# Mutating a minibinder, variant by variant

Our target was the T9SS type A sorting domain-containing protein from Ilyomonas limi.

Target sequence: MSWRYVKPDSVSVTQVPASKLTAPLSYSNNTFSIYPNPATAVLHIQNSGKATFILTDQSGKRLLTKTIEGNGDLNVANVPAGAYYITNATTKTTQKIVITK

Starting minibinder, 78 residues: SSSSSKAAKKFTKSANKKSKKLAKDIKKSKKKLSKDERLDRKNAFIDKVKAEAEKKGVDDAADDVSDKINDRLLAAVS

Predicted complex (target, then binder):
């Protein structure tokens, strides 16, 4: 007979699937898809309808804004290497993107 | 009377010329202004271009030129 309630939360916290659930690889299932990630010069956006996409840095400053209907491309050749966020301004959904040089 | 094409062309030329001047100013400001402040100047200019275009009824031309201007100014910020 073993006692296994020692893990009331440490077990429930072990390998929390919540982190895997809260960081799905394909958040685009809801609003839009982006690829490649990392990107070097061009970011391809797959979207339905008309939406404005905003690329921001970690301080929240806009780098690029583009209005796209359906699928489109975003030129990121002048974006410095680093981590950024791309947001659909209509749905307020955000994805993380890495730019490399 | 002038067509929307003539107004769009004039707008595009003016916006490009102003953006080139601003790019030089942003580059010169790197010693005094932070990256965030330089991005603020870029973004304020883009917002002005789009607001002016809406006033003049040349919104489609503004979208195209704003992409080019943003690339120019972003390179200057960097």
């Amino acid at each position: 007979m073993s006692w296994r309630y020692v893990k009331p939360d440490s077990v429930s916290v072990t390998q929390v699937p919540a982190s895997k659930l809260t960081a799905p690889l394909s958040y685009s299932n809801n609003t839009f898809s982006i690829y490649p990630n990392p990107a070097t010069a061009v970011l391809h956006i797959q979207n339905s309808g008309k939406a404005t996409f905003i690329l921001t840095d970690q301080s929240g400053k806009r780098l690029l804004t583009k209005t796209i209907e359906g699928n489109g491309d975003l030129n990121v050749a002048n974006v410095p290497a680093g981590a950024y966020y791309i947001t659909n301004a209509t749905t307020k959904t955000t994805q993380k993107i890495v730019i490399t040089k | 009377s002038s067509s929307s094409s003539k107004a769009a062309k004039k707008f595009t030329k003016s916006a490009n010329k102003k953006s080139k001047k601003l790019a030089k100013d942003i580059k010169k400001s790197k010693k005094k202004l932070s990256k965030d402040e330089r991005l603020d100047r870029k973004n304020a200019f883009i917002d002005k271009v789009k607001a002016e275009a809406e006033k003049k009824g040349v919104d489609d031309a503004a979208d195209d030129v704003s992409d080019k201007i943003n690339d120019r100014l972003l390179a200057a910020v960097s």

Every structure here was modelled, and every binding outcome was predicted from the modelled interface rather than measured.

## 1. D40Y

We began with D40Y, in the binder's second helix, where the aspartate lay against target K61 and formed a salt bridge with it. Putting this mutation into the starting design greatly loosened its predicted grip. The variant could not be placed reliably on the target. Tyrosine has no negative charge to offer the lysine, and its bulk may have added to the trouble.

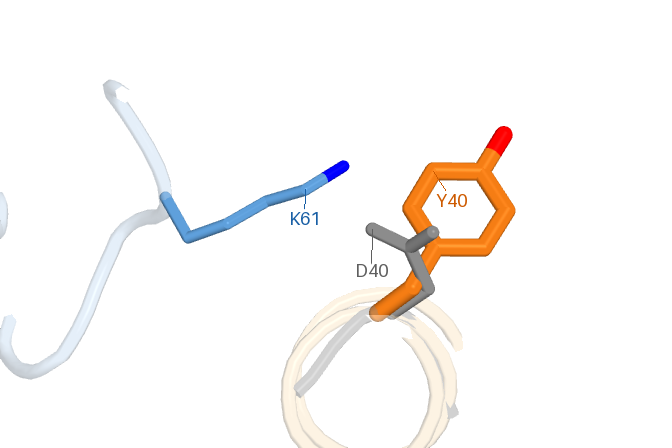
D40Y overlaid on the earlier design's pose, with the old side chain in gray, the new one in orange and target K61 in blue. Here and below, any dashes link polar atoms that lie close in one sampled model; the discussion ignores those that don't recur across predictions.

## 2. D67E

D67E lengthened an acid in helix 3 that only grazed target T65 and K66. The prediction: essentially no change in binding, so the starting design stayed. The glutamate reached target K66 for a salt bridge, and binder D60 gained another with target K50. Exposed charge pairs may barely repay the cost of shedding water.

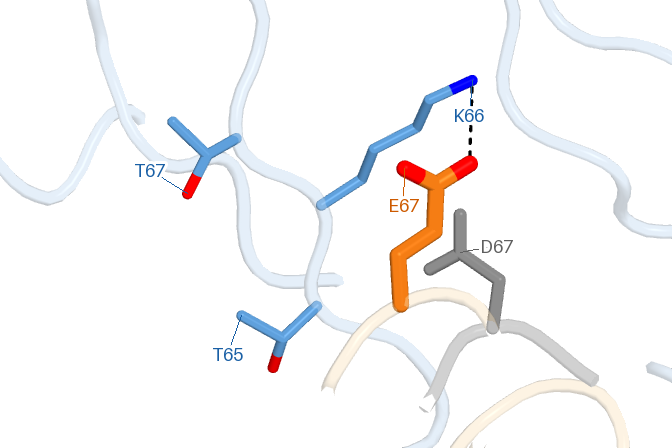
D67E beside target T65, K66 and T67.

## 3. K42A

Back in helix 2, K42A shortened a lysine that rested on target L63 and hydrogen-bonded to its backbone. This left us with a far weaker predicted binder. No dependable bound arrangement emerged, plausibly because alanine's methyl group could neither reach as far nor donate that bond.

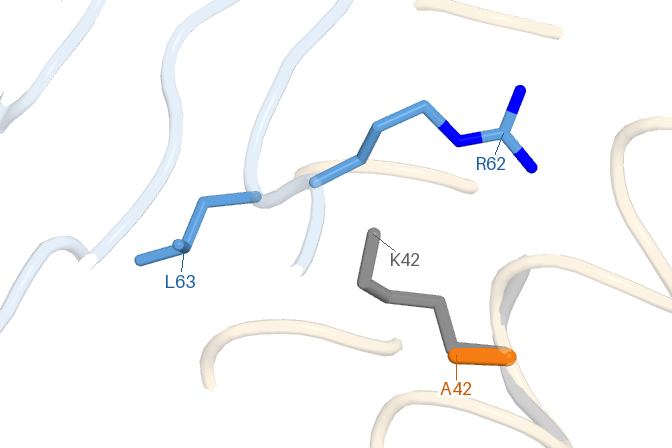
K42A overlaid on the earlier design's pose, with target R62 and L63.

## 4. F11L+N70Q

Next came F11L+N70Q. Binder F11, in helix 1, had no lasting target contact, while N70, in helix 3, leaned on target L64 and hydrogen-bonded to the backbone of L63. The variant brought a large gain in predicted affinity and became the best design so far, with both mutations carried forward.

Binder L11 stayed clear of the target. Q70 kept the contact with target L64 and now hydrogen-bonded to both the backbone and side chain of T65. Glutamine's extra carbon probably placed the amide better along this strand, although this variant alone could not separate the two mutations.

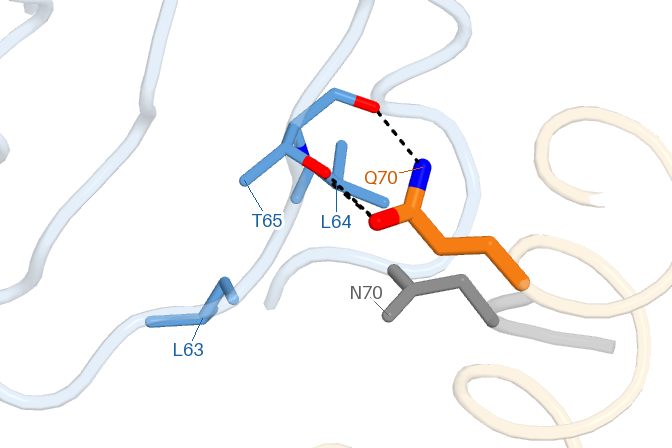
N70Q beside target L63, L64 and T65.

## 5. D36W

D36W replaced a helix 2 aspartate that touched target K61 and sat near the similarly charged target D57. So altered, the design was predicted to bind far less readily, and no trustworthy pose was found. Any relief from charge repulsion was perhaps outweighed by the difficulty of fitting a tryptophan there.

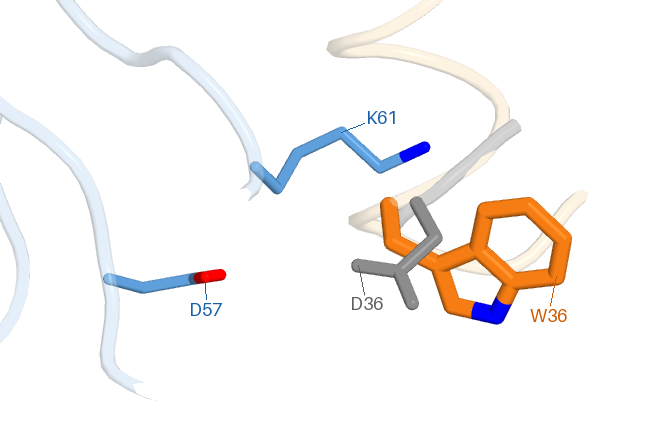
D36W overlaid on the earlier design's pose, with target D57 and K61.

## 6. K18R

K18R exchanged one positive residue for another in helix 1, where the lysine had no steady hold on the target. Introducing it gave no real shift in predicted binding, and it was not kept. The arginine found no partner on the target either, which probably explains the tie.

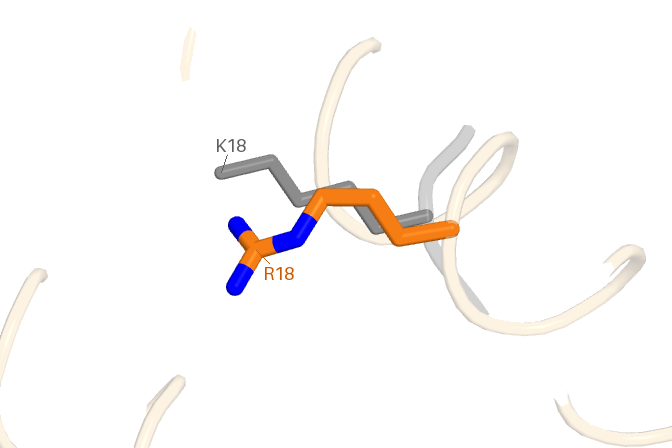
K18R, with no target residue near enough to draw.

## 7. K56L

K56L removed a charge from a helix 2 position outside the interface. Grafting it onto the best design so far left the predicted grip about the same, so the lysine stayed. Leucine also remained out of contact, suggesting that this charge mattered little to the target.

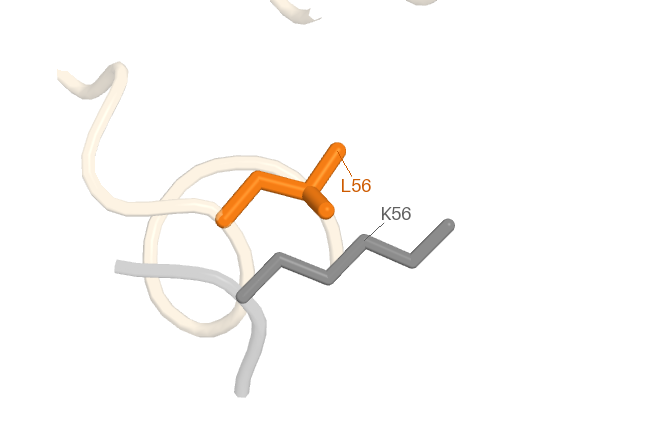
K56L, with no target residue close enough to show.

## 8. K42L

K42L put a branched, nonpolar side chain in place of the lysine that hydrogen-bonded to the backbone of target L63. The computed result: a much worse binder. Leucine merely brushed L63, and like alanine it had no side-chain donor, which again pointed to that hydrogen bond.

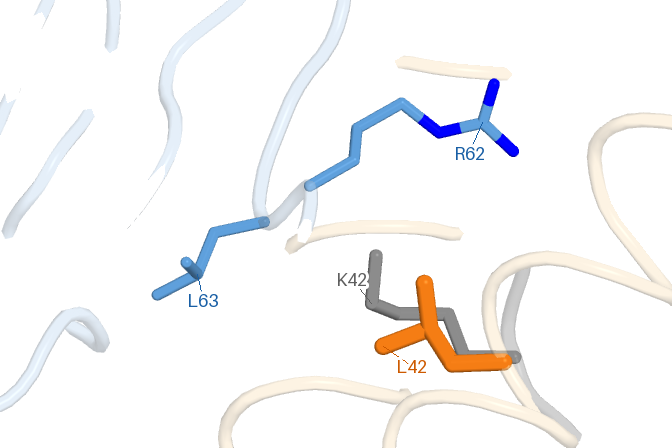
K42L beside target R62 and L63.

## 9. A53G

A53G took the methyl group off a helix 2 alanine with no persistent target contact. It left the design a stronger predicted binder, and this became the best design so far. Glycine made no steady contact either, so the contacts did not explain the gain. Since glycine usually destabilizes helices, I would draw no general rule from it.

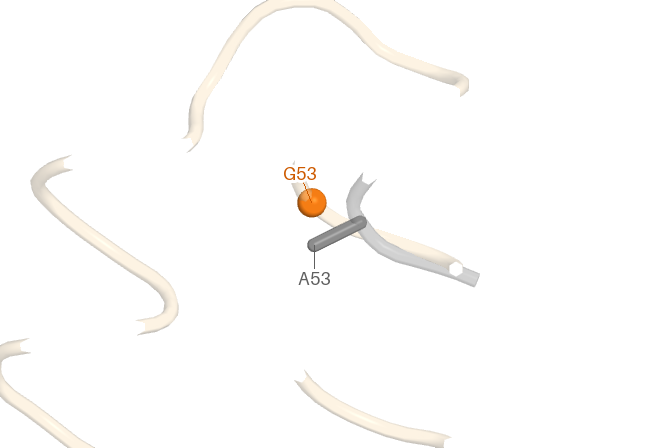
A53G, with no target residue within drawing range.

## 10. A61G+D63A

A61G+D63A changed two residues in helix 3: binder A61 was off the interface, and D63 just skimmed target T67. This variant showed a loss of predicted affinity. Neither new residue engaged the target. Glycine may have loosened the helix, or the aspartate may have helped more than its faint contact suggested; we could not tell which.

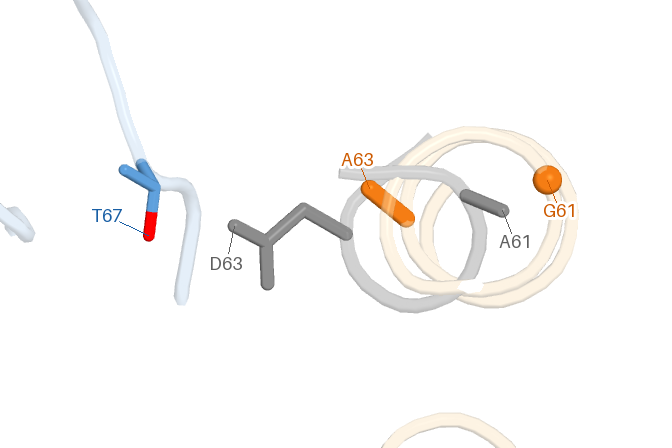
A61G+D63A, with target T67.

## 11. S14K+K42M

S14K+K42M altered a helix 1 serine away from the interface, along with the lysine bonded to the backbone of target L63. With both in place, the design was expected to bind less readily. Binder K14 made no lasting contact, M42 lay against target L63, and binder Q70 gained packing against target T65.

Methionine, like alanine and leucine, could not supply the lysine's hydrogen bond. That was a likely cause, although a contribution from S14K could not be excluded.

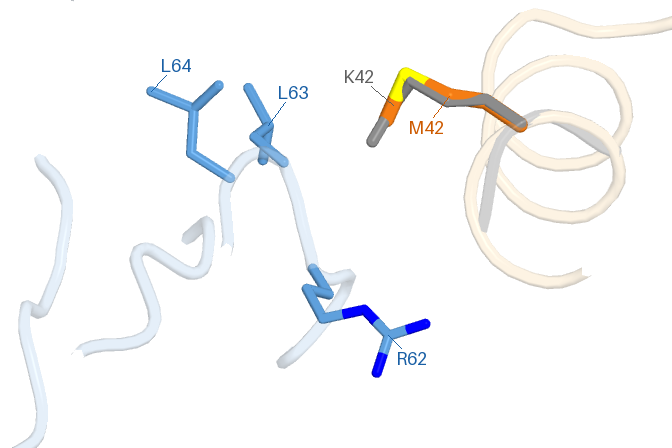
K42M beside target R62, L63 and L64.

## 12. D47A

D47A removed the helix 2 acid that formed a salt bridge with target R62. What we got on introducing it was a steep decline in predicted binding. The binder adopted a different pose, with A47 against target T56. That suggested the charge pair had helped hold the original orientation.

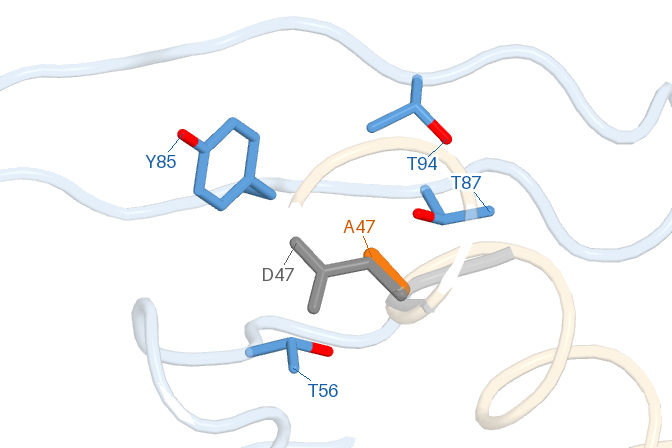
D47A with the old binder overlaid on the new pose, showing target T56, Y85, T87 and T94.

## 13. Q70N

Q70N shortened the glutamine that rested on target L64 and hydrogen-bonded to the backbone of T65. Making this change in the best design so far sharply loosened its predicted grip. Asparagine still touched L64 but lost the bond, presumably for lack of reach. Because binder L11 remained, this variant isolated position 70 and supported glutamine as the main source of the gain from F11L+N70Q.

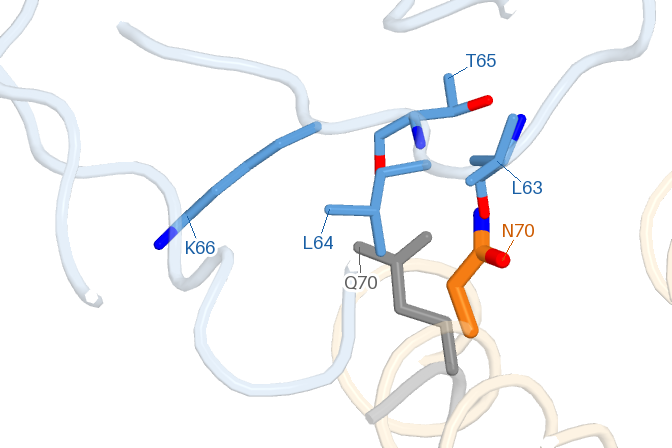
Q70N beside target L63, L64, T65 and K66.

## 14. D71P

One position along, D71P replaced an aspartate that lay against target N75 and hydrogen-bonded to it. The prediction: a far worse binder. The N75 contacts gave way to a hydrogen bond from the proline's backbone to target N78. Proline lacks both the carboxylate and a backbone NH, so it may have disturbed helix 3 as well as losing a partner.

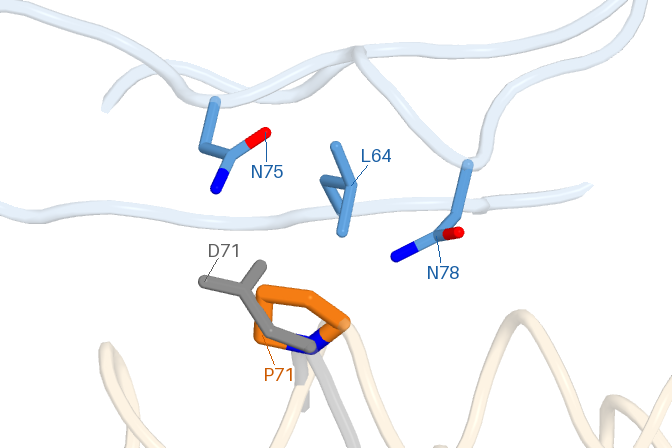
D71P beside target L64, N75 and N78.

## 15. L74F

L74F enlarged a helix 3 leucine nestled against target L64 and N78. That left a weaker binder in the prediction.

Yet phenylalanine kept those contacts and added target L63 and V79. Elsewhere, binder L39 reached target L63, binder K50 hydrogen-bonded to target T67, and the backbone of binder D36 bonded to target K61 while its charge no longer sat close to target D57. These contacts did not account for the loss, though the rigid ring may have forced a less comfortable fit.

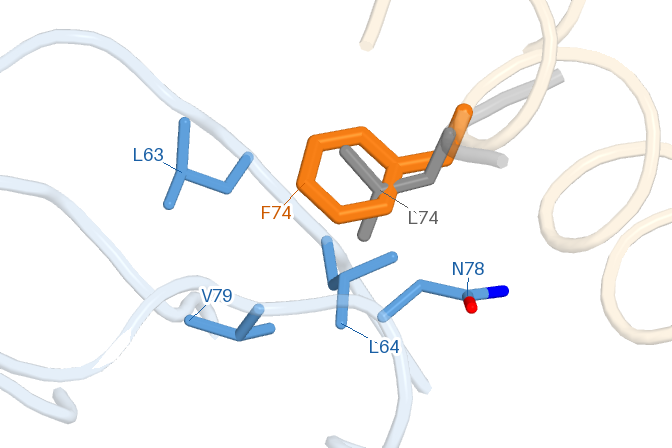
L74F among target L63, L64, N78 and V79.

## 16. L39I

L39I moved the branch point of a helix 2 side chain that leaned on target K61. The variant came out roughly level in predicted affinity and was not carried forward. Isoleucine touched target L63 as well as K61, and apparently a similarly sized aliphatic residue could do the same job.

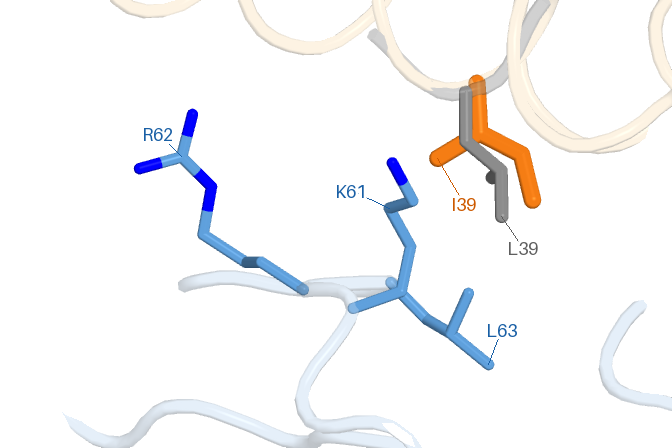
L39I beside target K61, R62 and L63.

## 17. K35R

K35R changed a helix 2 lysine that scarcely met target P80. Carrying it, the design was predicted to bind much as before, so the lysine stayed. Arginine formed a salt bridge with target D57, but as with D67E, a new charge pair seemed to return only about what it cost.

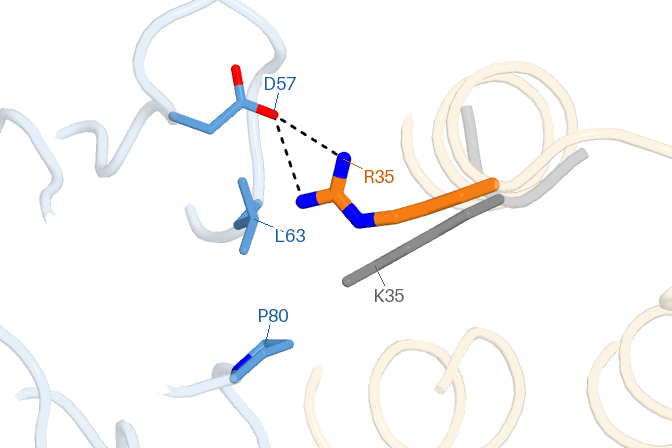
K35R with target D57, L63 and P80.

## 18. D36W+K50R

Both mutations in D36W+K50R fell in helix 2. Binder D36 touched target K61 near D57, while binder K50 made only glancing contact with target T65 and T67. Introducing the pair gave a large decline in predicted binding.

W36 lay against target S59 and K61, and R50 hydrogen-bonded to the backbone of target T65. Tryptophan was the likelier culprit, given how it had fared alone, but K50R was never tested separately.

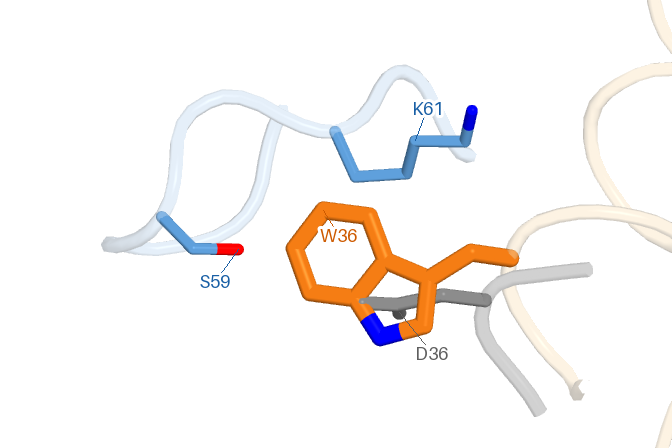
D36W beside target S59 and K61.

## 19. L39Y

L39Y put an aromatic ring where the binder's leucine rested on target K61. Added to the best design so far, it greatly loosened the predicted grip. Tyrosine touched target K61 and L63, and binder K50 gained a hydrogen bond to target T67. Isoleucine had reached the same two neighbours without harm, so the problem was probably tyrosine's size, shape or hydroxyl group.

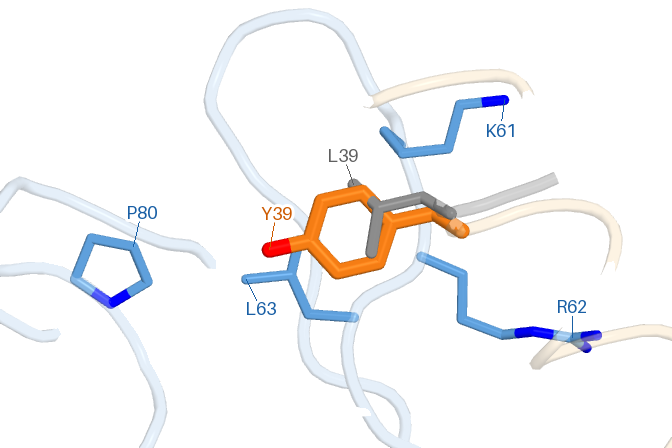
L39Y with target K61, R62, L63 and P80.

## The best design and what the target wants

The best design overall carried F11L+A53G+N70Q. It was predicted to bind far better than the start, with a confidently modelled interface.

Final sequence: SSSSSKAAKKLTKSANKKSKKLAKDIKKSKKKLSKDERLDRKNAFIDKVKAEGEKKGVDDAADDVSDKIQDRLLAAVS

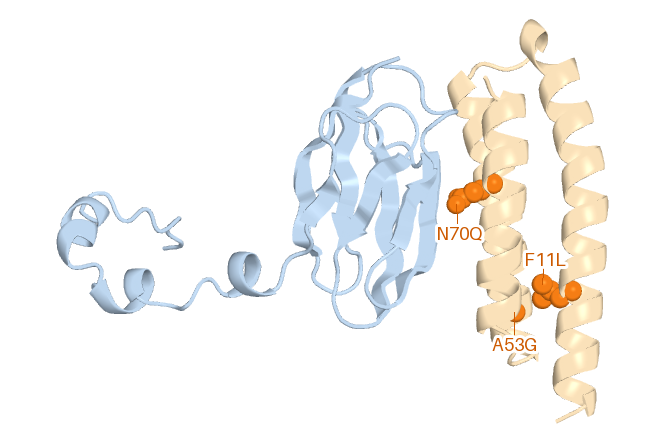
The final complex, with the target in pale blue, the binder in pale orange and side chains that differ from the start as orange spheres.

So what did the predictions favor? Along binder helix 2, they favored acids at 40 and 47, paired with K61 and R62 in the target's loop, and lysine at 42 to donate a hydrogen bond to the backbone of target L63. Position 39 suited a medium aliphatic residue, either leucine or isoleucine. Binder N43 also hydrogen-bonded to target R62, but was never varied.

Along helix 3, they favored glutamine at 70, long enough to reach the backbone of target T65, aspartate at 71 facing target N75, and leucine at 74 against target L64 and N78. Glycine at 53 helped for reasons the contacts did not reveal, while extra salt bridges from positions 35 and 67 brought no clear benefit.

The predictions argued against stripping the polar groups from binder positions 40, 42 and 47, shortening 70, placing proline at 71, or fitting aromatic rings at 36, 39 and 74, even where a ring touched more of the target.